The target is a bacterial DUF721 domain-containing protein.

Target sequence: MAKSLGDVLQELLHQYGLAQRVKEFEAMNLWPEVVGEQVAKVSAACDVRDGCLYVEVTNSVWRNELYYMKPEIIAKINRKIGQNLIHDILLV

Starting minibinder: SKEEEEIFKDQIKALKKLAKEAKENGKEAIAKLLEAMLELIKSSPEFRELAFRFAKNYIRATGKPSSSDLSPEDFLIVIVSAFLEYLREKNQ

Co-folded model of the target and the binder:
């Protein structure tokens, strides 16, 4: 009765009802990697709700720049996750 | 650091509790996976650093005062996410 690591992980996530929340948290943790070190110093992903990634930005110049980068950032995050989880970024 | 040690101790406590509960509920495969993660956090500086960073991100995102305010389910989100990232890095 051999189970793969992936099967047991899915069983664990199903048992606790956490599969969706883990994917959302993964998306949040990808933010620094996707946007790079300079942007990560002035921004932080803080939640995912209804497919929207909430990002706090402490610098108004970078807030404006990130607004125009949304489609590229969304595409990169979803590609790394392997599904179309995020459809918008809300800069707060 | 003191914060790092507190998070590490709380993660171990949570994993031990969850593994015990899984065994008591007849979920032997889940219990073995949780025990493997427990051993990994003790034995791998790389995994411990990931788990620490993800715990800090989670605490910040949820607005909780410290790791002592996280539920076992909160720690599952953190640890499983760190474990998935750890595996991704190993499979470069």
């Amino acid at each position: 009765m051999a189970k793969s690591l992936g099967d047991v992980l899915q069983e664990l996530l199903h048992q606790y009802g956490l599969a969706q929340r883990v994917k959302e948290f993964e998306a949040m943790n990808l933010w620094p990697e996707v946007v790079g070190e300079q942007v990560a110093k002035v921004s932080a992903a803080c939640d995912v709700r209804d497919g929207c990634l909430y990002v706090e930005v402490t610098n108004s110049v970078w807030r404006n720049e990130l607004y125009y980068m949304k489609p590229e950032i969304i595409a990169k995050i979803n590609r790394k996750i392997g599904q179309n989880l995020i459809h918008d970024i809300l800069l707060v | 650091s003191k914060e790092e040690e507190e998070i590490f101790k709380d993660q171990i406590k949570a994993l031990k509790k969850l593994a015990k509960e899984a065994k008591e509920n007849g979920k032997e495969a889940i219990a073995k996976l949780l025990e493997a993660m427990l051993e990994l956090i003790k034995s791998s500086p790389e995994f411990r650093e990931l788990a620490f960073r993800f715990a800090k991100n989670y605490i910040r995102a949820t607005g909780k005062p410290s790791s002592s305010d996280l539920s076992p389910e909160d720690f599952l989100i953190v640890i499983v996410s760190a474990f998935l990232e750890y595996l991704r890095e190993k499979n470069q």

All structures and outcomes here came from comparing computed models of the complex, and none was measured.

## Mutant 1

E73->L replaced a binder glutamate in helix 4 that only grazed target Y16 and L18. The ranking hardly moved, and the starting design remained the current lead. Leucine rested against target Y16, but this added hydrophobic contact apparently mattered little.

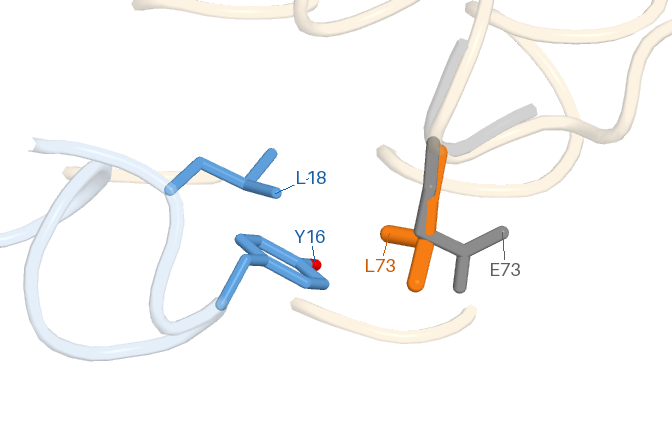
E73->L near target Y16 and L18, with the old side chain gray, the new one orange and target residues blue. In every panel, a dashed line is a polar contact in that particular model; the description keeps to bonds found in a majority of the models.

## Mutant 2

I30->Q changed a helix 2 isoleucine that lay against target E11, L12 and Q15. The calculation favored it, and it became the current lead. Glutamine kept the contact with target L12 and hydrogen-bonded to Q15, suggesting that an amide suits this partly polar patch.

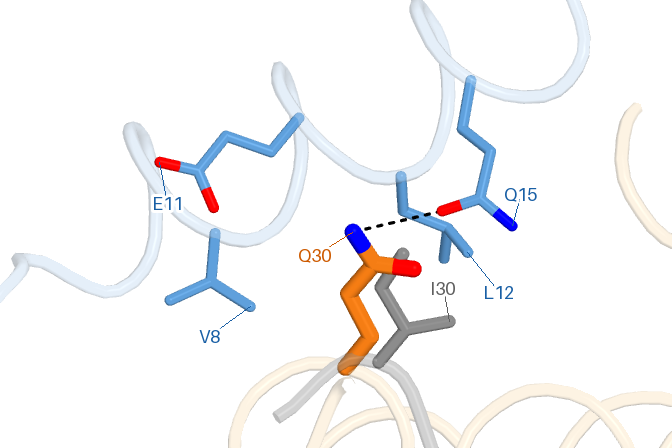
I30->Q near target E11, L12 and Q15.

## Mutant 3

Q30->V/F54->S/Y58->H/E73->K altered that glutamine, two helix 3 aromatics on target F25 (the first also on N29), and a glutamate now against target Y16. This mutant ranked far worse. Binder V30 made no hydrogen bond and S54 had no lasting contact, while H58 stayed on target F25 and the lysine met target L18. Losing the ring at binder position 54 was a plausible cause, though not an isolated one.

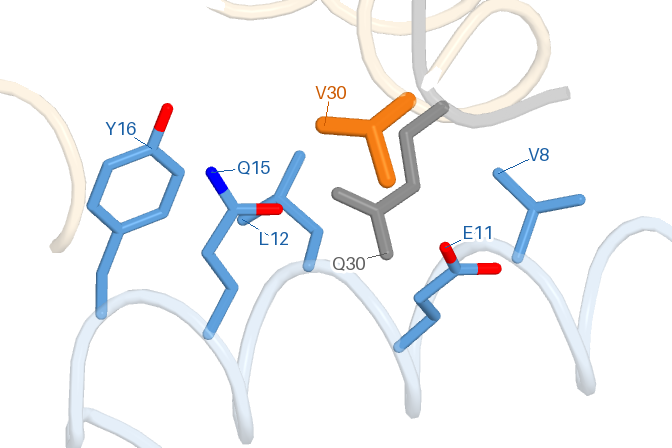
Q30->V near target E11, L12 and Q15.

## Mutant 4

N57->W replaced a helix 3 asparagine that touched target F25 and hydrogen-bonded to N29. It was predicted to be very harmful. Tryptophan reached target M28, N29 and A45 but gave up both original interactions. The site probably needs a compact polar group more than extra bulk.

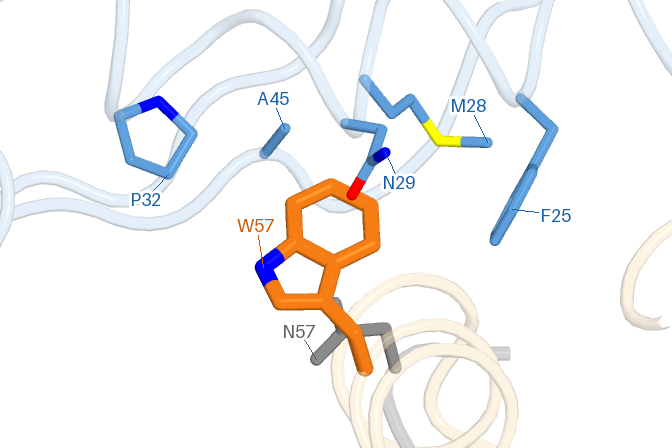
N57->W near target F25, M28, N29 and A45.

## Mutant 5

E73->D/I77->L/F83->R/L84->A changed helix 4 residues that touched, in order, target Y16; L18, R21, V22 and F25; L5; and L9 and E26. The set was predicted to be harmless but was not kept. Binder L77 lost target F25, binder A84 lost target L9, and the arginine only brushed the surface. Much of the helix's packing survived, which may explain the tolerance.

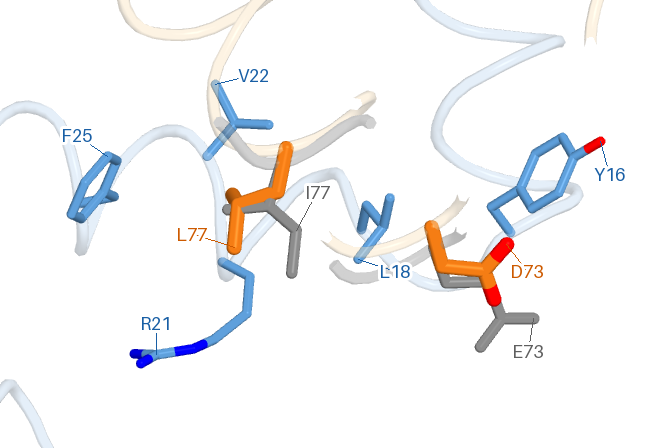
I77->L/E73->D near target Y16, L18, R21, V22 and F25.

## Mutant 6

A29->E/Q30->I/F54->Y/S81->A replaced an alanine on target V8, the glutamine on target L12 and Q15, and two residues against target F25. It ranked better and became the current lead. Binder E29 formed a salt bridge with target K3, though near the like-charged target E11, and binder Y54 and A81 kept their predecessors' contacts. Since glutamine alone had beaten isoleucine at position 30, the gain presumably came from among the other three substitutions.

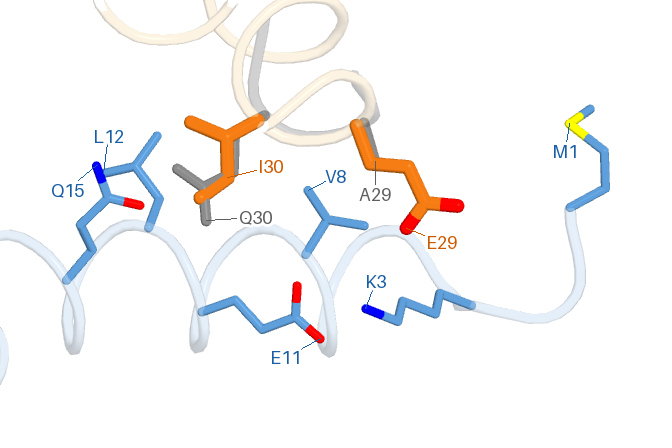
Q30->I/A29->E near target K3, V8, E11 and L12.

## Mutant 7

N57->D/Y58->A/R60->V/L76->Y altered two residues on target F25 that hydrogen-bonded to target N29 and R21 respectively, an arginine without a stable partner, and a helix 4 leucine on target L12, Y16 and L18. The calculation strongly disfavored it. The binder could not be placed reliably, so no new contacts could be read. Lost packing in helix 3 and crowding by the new tyrosine are both possible causes.

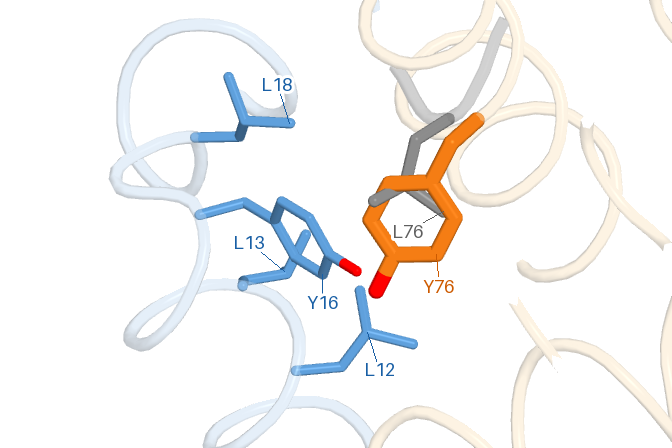
L76->Y laid onto the earlier design's pose, near target L12, L13, Y16 and L18.

## Mutant 8

K27->T/E29->D/L33->M/Y54->S changed a loop lysine on target Q15, helix 2 residues covering target K3, V8 and L9, and the tyrosine on target F25 and N29. The result ranked far below the current lead. The aspartate kept the salt bridge, and the methionine traded target L9 for L5. Binder S54 hydrogen-bonded to target N29 but no longer covered F25, again hinting that the ring mattered.

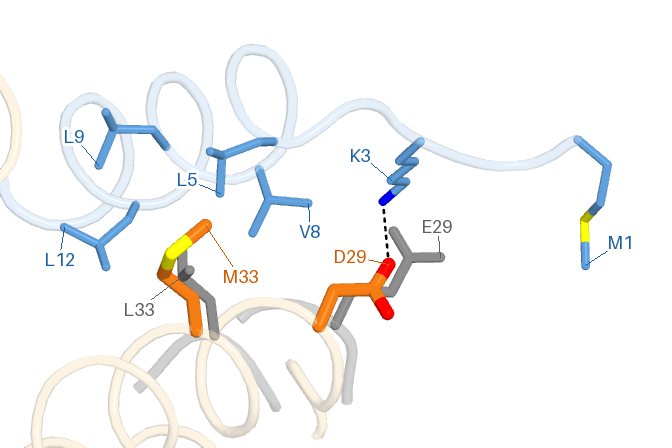
L33->M/E29->D near target K3, L5, V8 and L9.

## Mutant 9

E4->K/I30->Q/S71->T/L84->I involved two residues without lasting contacts (binder E4 and S71), the isoleucine on target E11 and L12, and the leucine on target L9 and E26. It was predicted to be helpful and became the current lead. Binder Q30 touched target L12 without its earlier hydrogen bond, and binder R88 switched its salt bridge from target E33 to E26. The glutamine may have helped again, but its share could not be separated.

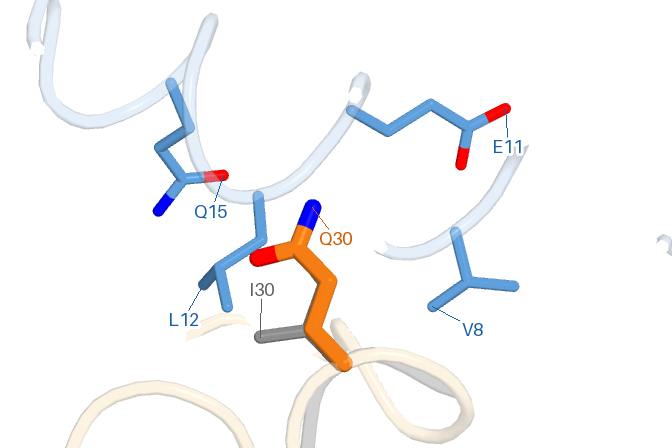
I30->Q near target E11, L12 and Q15.

## Mutant 10

E29->D/V78->I/L87->Y/R88->H replaced the glutamate on target K3 and V8, two helix 4 residues that skimmed target F25 and L5, and the arginine paired with target E26. It ranked worse. The tyrosine settled on target L5, but the aspartate lost target K3 and the histidine made no salt bridge. Those losses may have outweighed the new packing.

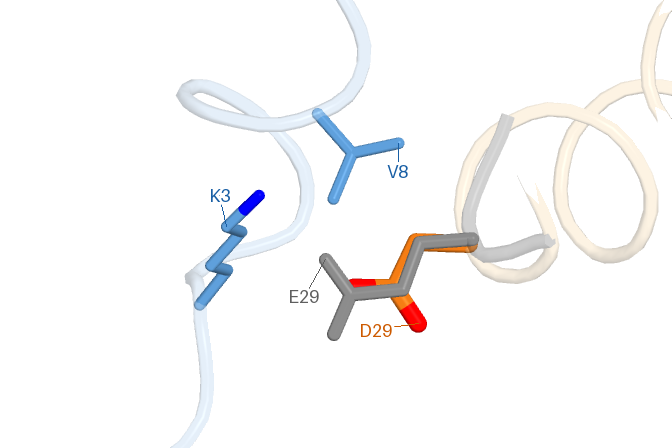
E29->D near target K3 and V8.

## Mutant 11

E29->D/Q30->I/Y54->D/A81->S changed the helix 2 pair on target K3, V8 and L12, and two residues against target F25. The predicted harm was large. Binder D54 still touched target F25 and hydrogen-bonded to N29, while helix 4 lost its contacts with target E26. A carboxylate and a hydroxyl beside a hydrophobic ring were probably a poor match, since polar groups are costly to remove from water.

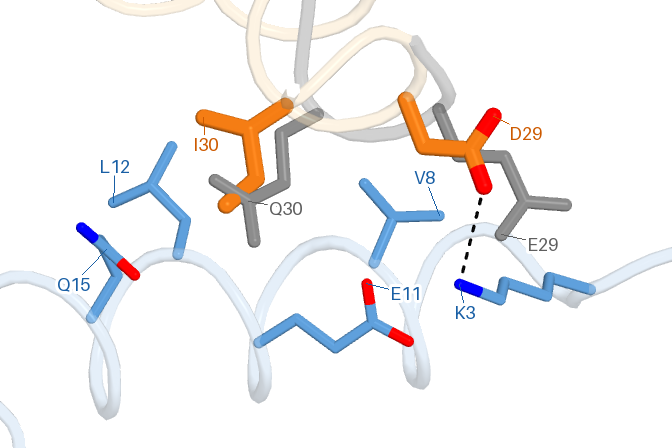
Q30->I/E29->D near target K3, V8, E11, L12 and Q15.

## Mutant 12

E29->R reversed the charge of the binder residue on target K3 and V8. The calculation was indifferent, and the current lead stood. Arginine kept both contacts despite the nearby positive lysine, suggesting that charge mattered little here.

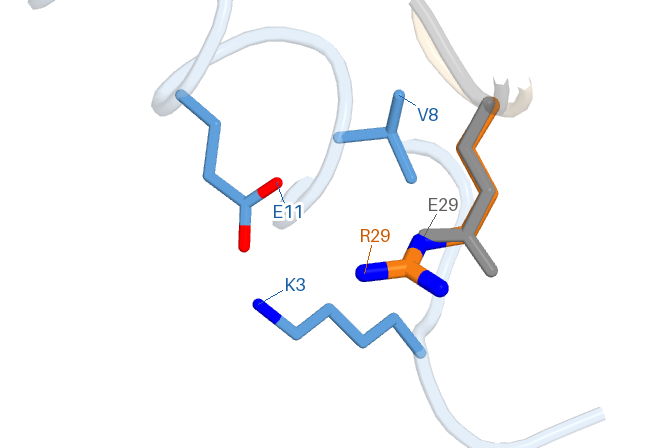
E29->R near target K3, V8 and E11.

## Mutant 13

E6->K/E21->I/Q30->V/A81->S altered two helix 1 glutamates with little or no target contact, the glutamine on target L12 and the alanine on target F25. It was heavily disfavored. Valine and serine kept those contacts, while target L9 lost binder V80 and I84 and gained binder F83. These modest shifts do not readily explain so large a drop.

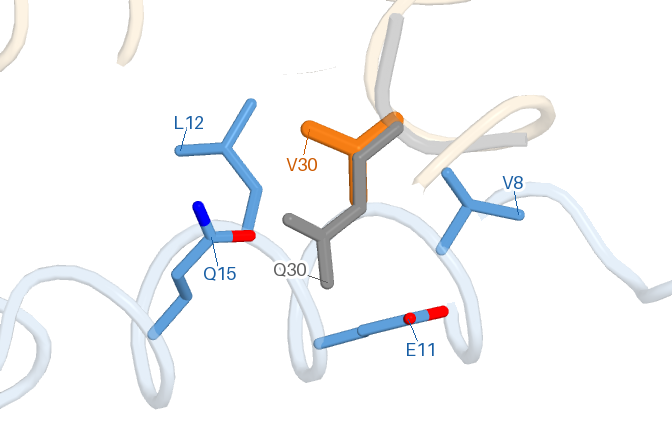
Q30->V near target V8, E11, L12 and Q15.

## Mutant 14

L18->W/E21->K/Q30->T/E85->R changed a helix 1 leucine on target Y16, a glutamate grazing that same ring, the glutamine on target L12, and a glutamate near target E33. The mutant was predicted to be harmful. This was despite a hydrogen bond from threonine to target Q15 and a salt bridge from arginine to target E33. Helix 4 lost some packing against target L5 and L9, but the cause remained unclear.

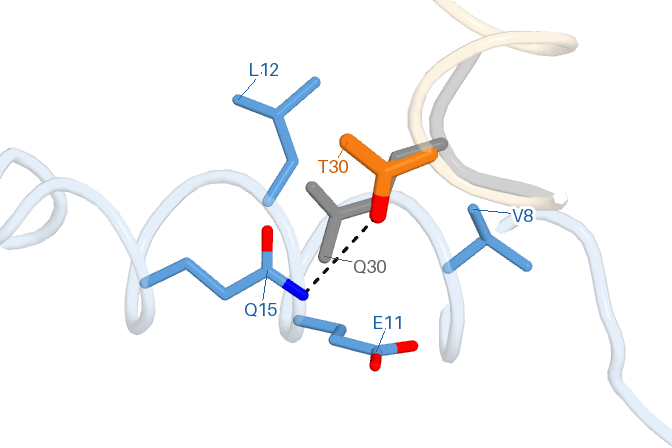
Q30->T near target E11, L12 and Q15.

## Mutant 15

N25->Q lengthened a helix 1 residue that scarcely reached target Q15. It ranked about level with the current lead and was not kept. The longer amide hydrogen-bonded to target Q15, perhaps gaining little because water competes for such bonds.

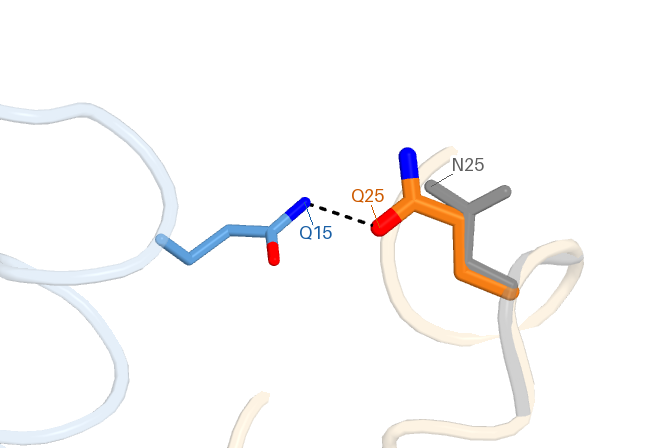
N25->Q near target Q15.

## Mutant 16

E29->D/Q30->I/Y54->F/I84->L changed residues touching, in order, target K3 and V8; L12; F25 and N29; and L9 and E26. The calculation disfavored it. All those contacts persisted, with the aspartate forming a salt bridge to target K3 while lying near target E11. Losing binder Q30 may have contributed, and keeping a ring at position 54 may explain why the drop was smaller than in mutant 11.

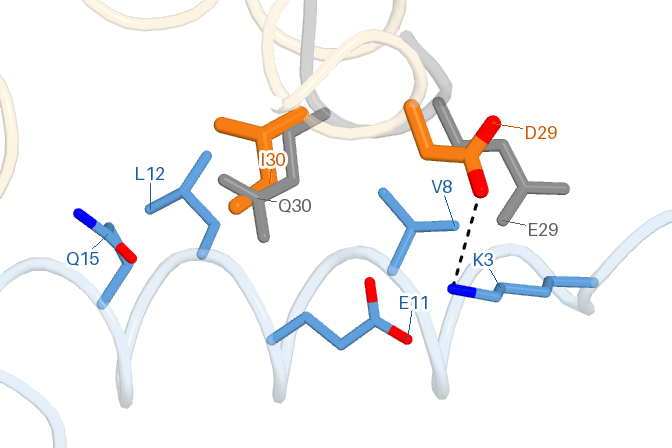
Q30->I/E29->D near target K3, V8, E11, L12 and Q15.

## What the target wants

Mutant 9 was the best design overall and ranked far better than the start, carrying E4->K/A29->E/I30->Q/F54->Y/S71->T/S81->A/L84->I. Its interface was predicted with confidence.

Final sequence: SKEKEEIFKDQIKALKKLAKEAKENGKEEQAKLLEAMLELIKSSPEFRELAFRYAKNYIRATGKPSSSDLTPEDFLIVIVAAFIEYLREKNQ

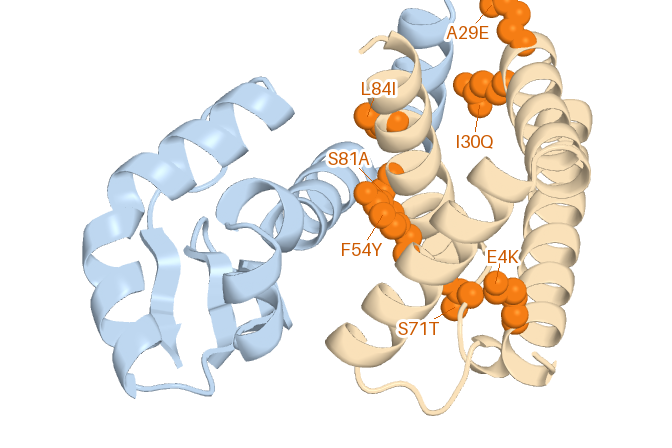
The final complex, with the target pale blue, the binder pale orange and side chains that differ from the start as orange spheres.

The predictions favored a hydrophobic binder face against the target's helices. Binder L33 and L34 covered target L5, V8, L9 and L12, while binder L76, I77 and V80 lay along the target surface from L9 to F25. Around target F25, the preferred binder arrangement was an aromatic at 54, tyrosine at 58, alanine at 81, and a compact asparagine at 57 hydrogen-bonding to target N29. At binder position 30, beside target L12, glutamine was favored over isoleucine. Of these preferences, only those at 30 and 57 rested on single substitutions.

The calculations argued against tryptophan at binder position 57 and, less directly, against small polar or acidic residues at 54 and serine at 81. Binder positions 25, 29 and 73 each tolerated a substitution, although every mutant with aspartate at 29 ranked worse. Extra hydrogen bonds and salt bridges did not reliably improve predicted binding, so the models favored preserving the packing around target F25 before adding polar contacts.